User: How does this nanobody sit on its target, a putative glutaredoxin from Candidatus Dojkabacteria?

Target: MNVRDDITKITMYSTSWCGDCVRARMFFDRFKIDYIEVDIEEQPDAEMVMRQLSGGRRSVPTIHIEYKDNAPADLLIEPDFNELAKTFLL

Starting nanobody: QVQLVESGGGLVQAGDSLRLSCAASGRTFSLLNMGWFRQAPGKERERVASILAINGVADYADSVKGRFTISRDNAKRTLYLQMNTLKPEDTAVYYCAARLRGRRAYWGQGTQVTVSS

Here is the predicted structure of the unmutated complex.
Amino acid sequence: MNVRDDITKITMYSTSWCGDCVRARMFFDRFKIDYIEVDIEEQPDAEMVMRQLSGGRRSVPTIHIEYKDNAPADLLIEPDFNELAKTFLL
Amino acid sequence: QVQLVESGGGLVQAGDSLRLSCAASGRTFSLLNMGWFRQAPGKERERVASILAINGVADYADSVKGRFTISRDNAKRTLYLQMNTLKPEDTAVYYCAARLRGRRAYWGQGTQVTVSS
Repeated sequence: MNVRDDITKITMYSTSWCGDCVRARMFFDRFKIDYIEVDIEEQPDAEMVMRQLSGGRRSVPTIHIEYKDNAPADLLIEPDFNELAKTFLL
Repeated sequence: QVQLVESGGGLVQAGDSLRLSCAASGRTFSLLNMGWFRQAPGKERERVASILAINGVADYADSVKGRFTISRDNAKRTLYLQMNTLKPEDTAVYYCAARLRGRRAYWGQGTQVTVSS
């Protein structure tokens, strides 16, 4: 499987204890996908930023994906493996 | 597949309002991440406003906050941009764009907005 090549930035809002976050980290590591992780309990205002993206919900992981050419972004909220694969793999 | 057709552009004076429409084809309208983008002559295309399918949350470029409002009507399969208090620097070709999560982006052909002083 090939990783898509049109992503410019991946930001994962997470906590250290979250099981779904562990699965997302394992997915990104397995496929060697670079991402920025923001711990919402450690960084000031990170939870507020995540809630603005998610429409108010405190859901981890929340994954924001930005694409080349300023194309419309994607947001994943608590994705499972199939959602991760459909999003990142060709 | 998604087809996007913009309308509502035109020539107006500074301070005027315009409403752009983007009609979308296809059965997946409510699942599309959508946005308005603009390109002025000699500049790169920039995001103006976007709206997420999953939760309807809107986001705006700083230059248009408080003046522009993005919205959509799922029943009419139409995305809107209400542009108030237009300035000459808003002059650009405005594009509607959409993405079904994880897929390629679809772009409209653009509609010209010209704001004279």

Advisor: It lies along target residues N70 to I77, a loop running into a strand. Binder F37, A97 and W107 rest on the loop, CDR2 covers the strand, and binder R101 forms a salt bridge with target E83. Numbering is sequential along each chain. All structures and outcomes here are computed, with no experiment behind them. Each variant is compared with the template, the best design so far.

User: Does L52F+I54S+N55T+A105S weaken the interaction?

Advisor: Binder L52 touches target L75, I54 touches I77, N55 hydrogen-bonds to the backbone of target L53 and S54, and A105 grazes the loop. No, the predicted interaction tightens, and this becomes the template. F52 spreads across target H64, A73, D74 and L75, while T55 keeps the L53 bond and reaches I77. The broader ring plausibly helps, though no edit is isolated.

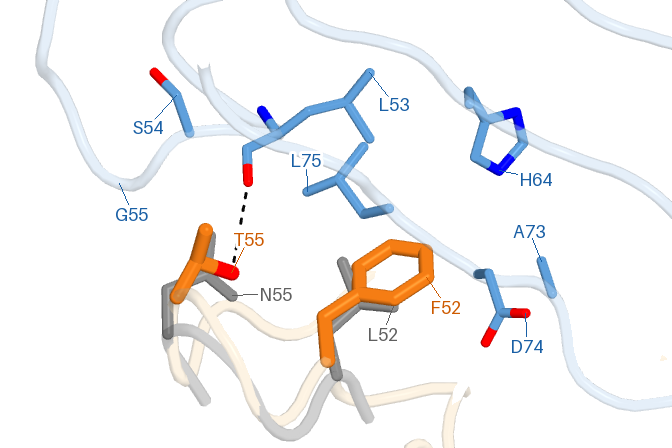
N55T and L52F near target L53, S54, H64 and A73 to L75, with old side chains gray, new ones orange and target residues blue. Here and below, any dashes link polar atoms that lie close in one sampled model; the discussion ignores those that don't recur across predictions.

User: If the template acquires F52L+S54K, which way does binding move?

Advisor: F52 covers that patch, and binder S54 only brushes target L75 and I77. Sharply downward, the prediction says. No reliable pose emerges. Leucine presumably covers less surface, and lysine may be too long or too charged beside those nonpolar residues.

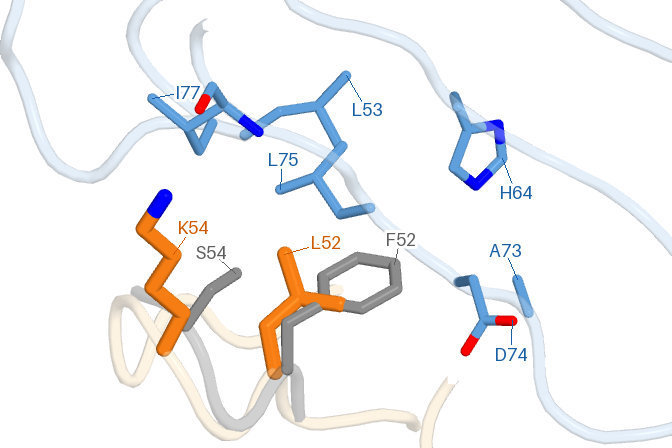
F52L+S54K overlaid on the template's pose, near target H64, L75 and I77.

User: Could you check whether N33T+R99K+R101N+G102L gives the target a stronger partner?

Advisor: Binder N33 hydrogen-bonds to target A73 and D74, R99 to P72, and G102 to R4 and D74, while R101 pairs with E83. No, a far weaker one is predicted. It has no dependable placement, perhaps because so many polar contacts are disturbed together.

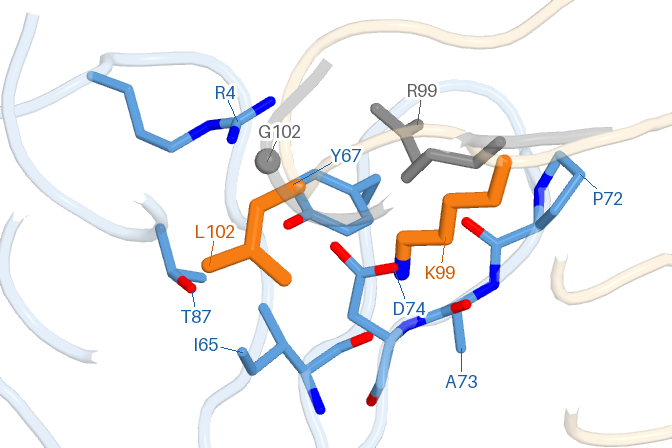
G102L and R99K overlaid on the template's pose, near target R4, Y67, P72 and D74.

User: What would you expect from N33Y+T55P+A98G+G102R?

Advisor: Binder N33 and G102 both bond to target D74, T55 bonds to L53, and A98 skims P72. Expect much weaker binding. The complex is too uncertain to read, but tyrosine and arginine may crowd sites that held smaller residues, and proline may distort CDR2.

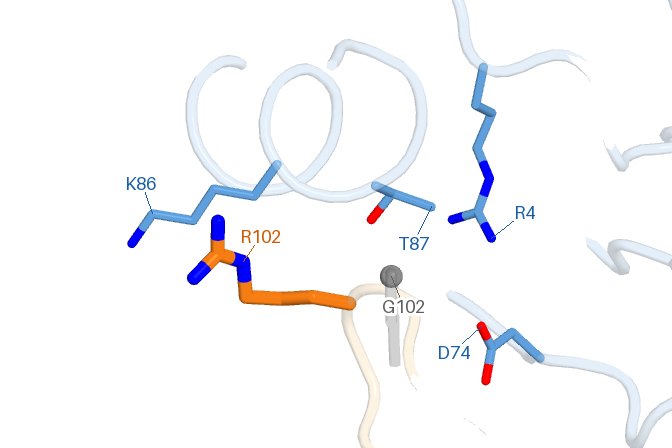
G102R near target R4, D74, K86 and T87.

User: Binder A98 hardly reaches target P72. Is A98W alone harmful or helpful?

Advisor: Very harmful to predicted binding, with no convincing pose. So slight a contact does not explain that. The large ring may disrupt the nanobody's own packing at the base of CDR3.

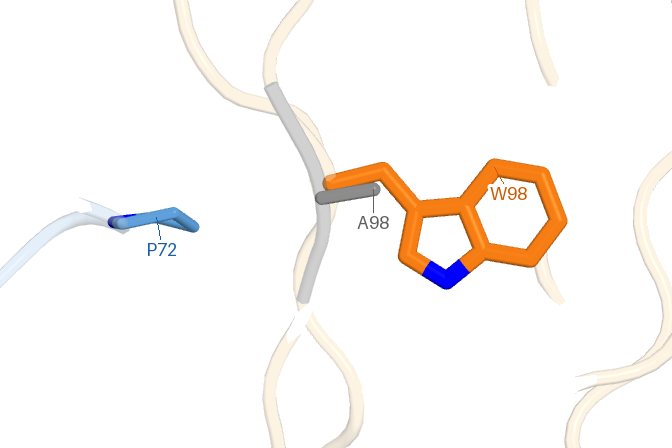
A98W beside target P72.

User: Does A53S+T55S+R99F+R103Y make a better binder?

Advisor: Binder A53 has no steady contact, T55 and R99 bond to the target's backbone, and R103 grazes target R4. No, a much worse one is predicted, without a settled pose. Phenylalanine removes the polar side chain at 99, which may matter, but the blame cannot be divided.

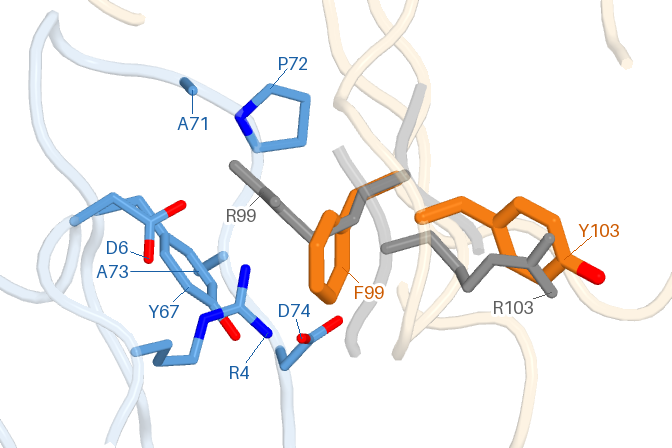
R99F and R103Y overlaid on the template's pose, near target R4, Y67 and P72.

User: Binder N33 bonds to target A73 and D74, while A53 has no regular partner. Does N33S+A53S weaken the interaction?

Advisor: Yes, the modelled interaction weakens. S33 keeps the D74 bond but loses A73, and the bonds from binder T55 to target L53 and from G102 to D74 also go. Either serine could be shifting how the loops sit.

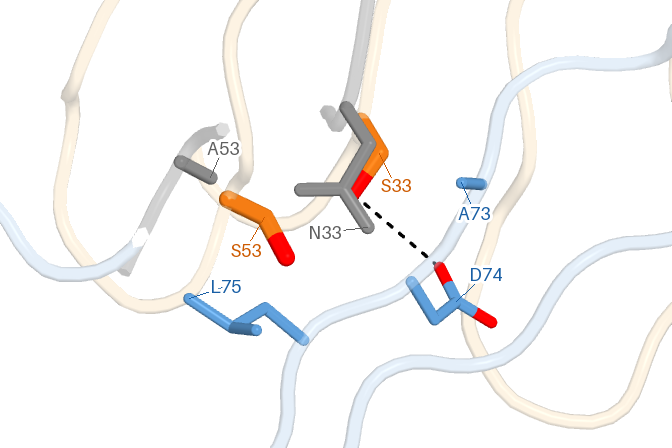
N33S+A53S near target A73, D74 and L75.

User: Suppose the template acquires R99T+L100E. Where does binding go?

Advisor: Binder R99 touches target Y67 and bonds to the P72 backbone, but lies near the likewise positive R4. L100 has no lasting contact. Predicted binding moves upward, and both edits carry forward. T99 keeps the bond and nestles against Y67 and P72, while E100 brushes R4. Relief of charge repulsion probably outweighs the loss of hydrogen bonds to target A73 and N70.

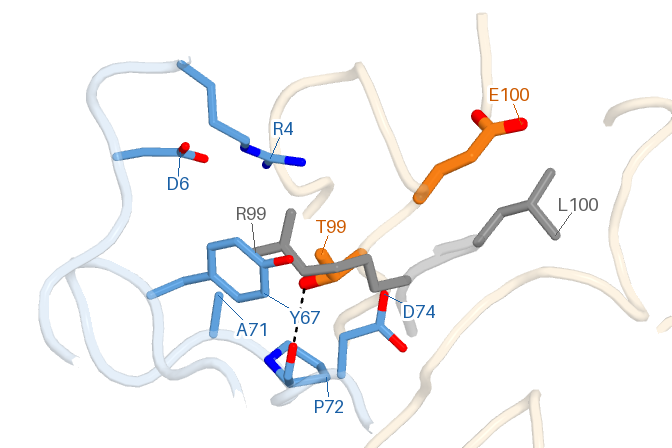
R99T+L100E near target R4, Y67 and P72.

User: Given those contacts of T99 with target Y67 and P72, does T99V offer a stronger partner?

Advisor: No, a far weaker one, as computed. Valine still lies against Y67 and P72, and adds A71, but the bond to the P72 backbone disappears. Since the edit swaps a hydroxyl for a methyl at nearly equal size, that hydrogen bond appears to matter greatly.

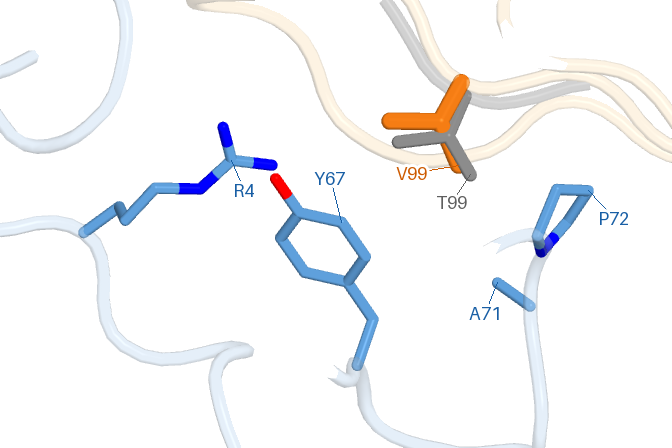
T99V near target Y67, A71 and P72.

User: What should I expect from A98D+S105D?

Advisor: Binder A98 lightly meets target P72, and S105 skims D6 and A71. Expect far weaker binding. No trustworthy pose results. Aspartate may be poorly accommodated at 98, and at 105 it could repel target D6.

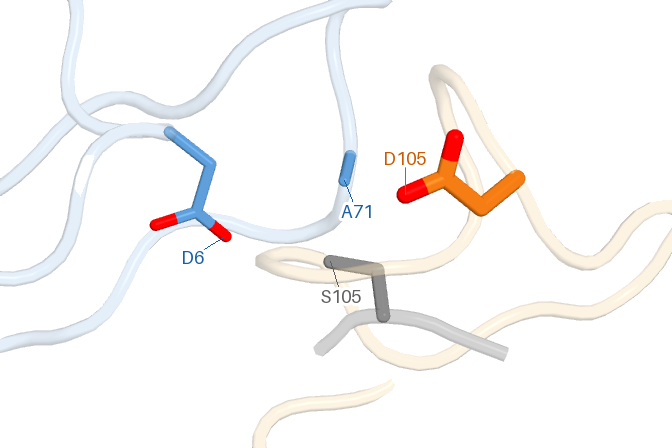
S105D overlaid on the template's pose, near target D6 and A71.

User: Is F52I+S54D+A98L+E100Q harmful or helpful?

Advisor: In this template, binder F52 covers the patch around target H64 and L75, and binder S54 bonds to the L75 backbone. A98 and E100 make only glancing contacts. The prediction is strongly harmful, and the placement uncertain. Losing the ring and enlarging 98 are both plausible causes.

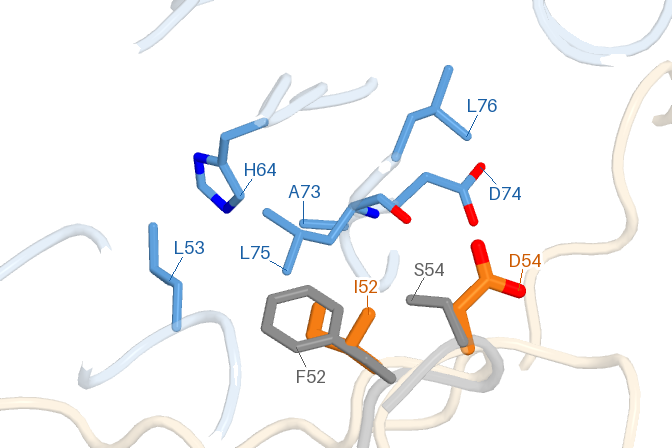
F52I and S54D near target L53, H64, D74 and L75.

User: Does S54G+A98L+R101D+G102A improve the binder?

Advisor: Binder S54 and A98 sit as just described. R101 now forms salt bridges with target D74 and E83, and G102 bonds backbone to backbone with K86. No, it is predicted to be far worse, with no clear pose. Aspartate at 101 would face two acids, a likely penalty, though the other edits may contribute.

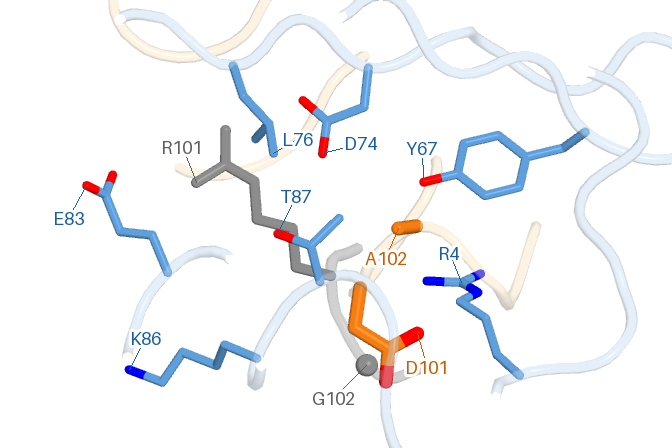
R101D and G102A overlaid on the template's pose, near target D74, E83 and K86.

User: Binder R103 bonds through its backbone to target R4. Does R103E weaken the interaction?

Advisor: No, the computed interaction tightens, making this the template. E103 keeps that bond, E100 gains its own backbone bond to R4, and T99 and R101 add contacts with target A71 and K86, respectively. No salt bridge to R4 appears, so the benefit may come from milder repulsion letting CDR3 settle closer.

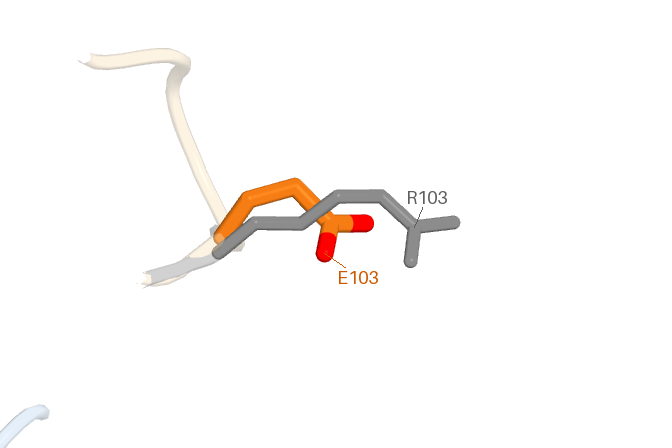
R103E, with no target residue near enough to be drawn.

User: If this template takes on N33S+A53S, which direction does binding move?

Advisor: Binder N33 now rests against target A73 and D74 and bonds to D74, while A53 still lacks a steady partner. Downward, by the prediction. S33 bonds to both A73 and D74, yet the CDR3 contacts just gained vanish. Asparagine's fuller packing may be worth more than an extra bond, although A53S could also be responsible.

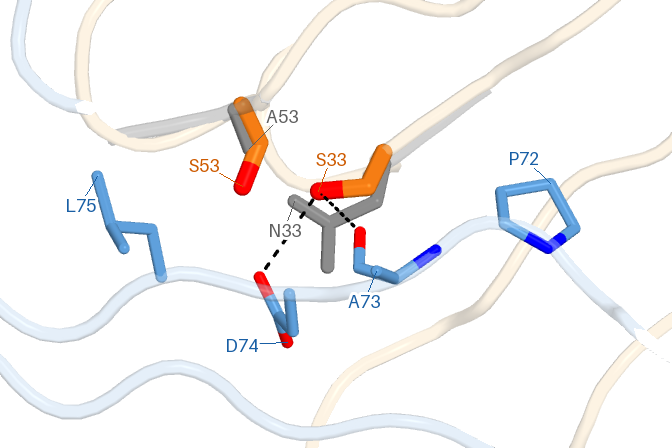
N33S+A53S near target P72 to L75.

User: Can you check whether N33L+A97S+T99S+E103R makes a stronger partner?

Advisor: Binder N33 holds target D74, A97 and T99 meet P72, and E103 bonds to R4. No, the modelled partner is much weaker and lacks a credible pose. Leucine's side chain cannot hydrogen-bond, serine at 99 offers less packing, and arginine restores positive charge near R4. Any of these could contribute.

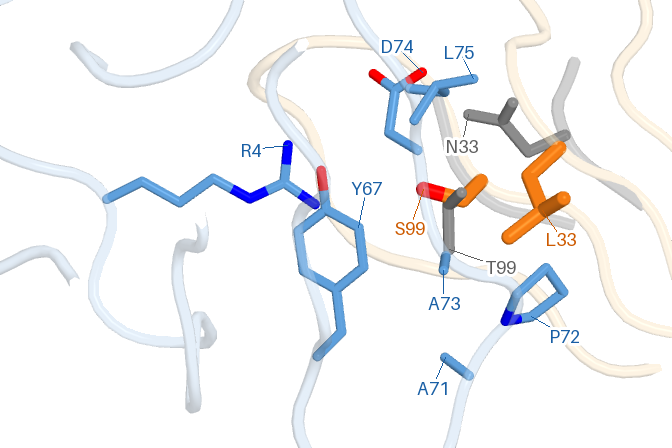
N33L and T99S overlaid on the template's pose, near target Y67, P72 and D74.

User: What would you expect with N33Q+F52D+S54D+E100S?

Advisor: Binder N33, S54 and E100 bond to target D74, L75 and R4, respectively, and F52 lies across the strand. Expect a large drop in binding. The pose is unresolved, but trading the ring for acidic groups near target D74 and L75 probably sacrifices packing and adds repulsion.

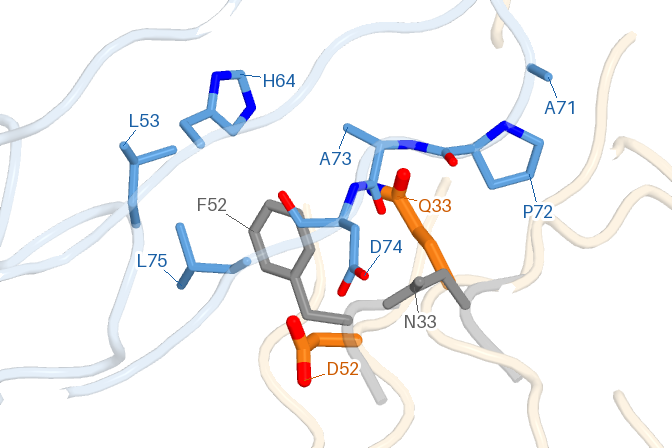
F52D and N33Q overlaid on the template's pose, near target H64, D74 and L75.

User: Binder A53 makes no steady contact, and E103 has its backbone bond to target R4. Is A53S+E103R harmful or helpful?

Advisor: Markedly harmful in the prediction. R103 only grazes R4, E100 loses its R4 bond, and T99 leaves target A71. This largely reverses the gains of R103E, suggesting renewed repulsion, though A53S may add to the damage.

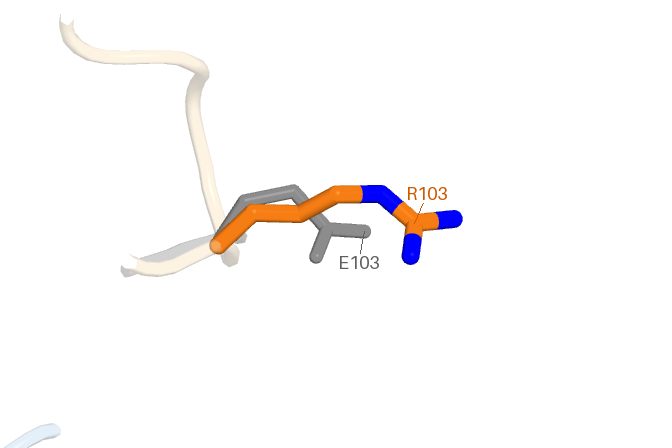
E103R, with no target residue close enough to show.

User: Which design is best overall, and what does this target want?

Advisor: The best carries L52F+I54S+N55T+R99T+L100E+R103E+A105S. Its predicted binding is far better than the starting design's, with moderate confidence in the interface.

Final nanobody: QVQLVESGGGLVQAGDSLRLSCAASGRTFSLLNMGWFRQAPGKERERVASIFASTGVADYADSVKGRFTISRDNAKRTLYLQMNTLKPEDTAVYYCAATERGERSYWGQGTQVTVSS

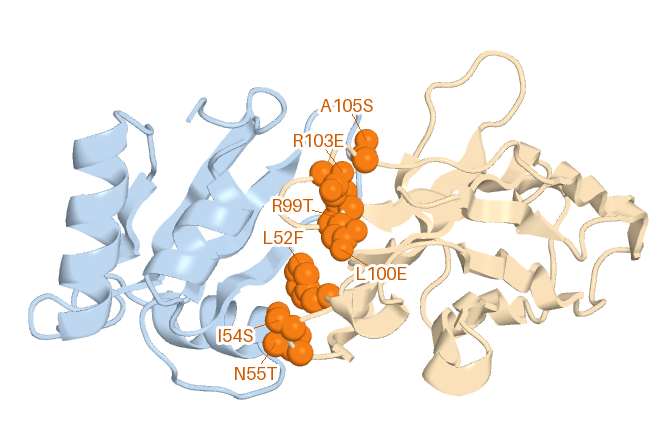
The final complex, with the target pale blue, the binder pale orange and side chains that differ from the start as orange spheres.

The predictions favor a binder that follows the target's loop and strand from N70 to I77. The clearest preferences, each shown by a single edit, are threonine over valine at binder 99 for bonding to the target P72 backbone, glutamate over arginine at 103 near target R4, and alanine over tryptophan at 98.

Combined edits suggest an aromatic ring at binder 52 over target H64 and L75, small hydroxyl side chains at 54 and 55, asparagine at 33 against target D74, and glycine at 102. Charge preference appears local, with arginine at 101 facing target D74 and E83, but glutamates at 100 and 103 near R4.

The predictions disfavor positive charge near target R4, bulk at binder 98 and loss of the hydroxyl at 99. Less certainly, they also argue against serine at binder 53 and aspartate at 52, 54, 98, 101 or 105.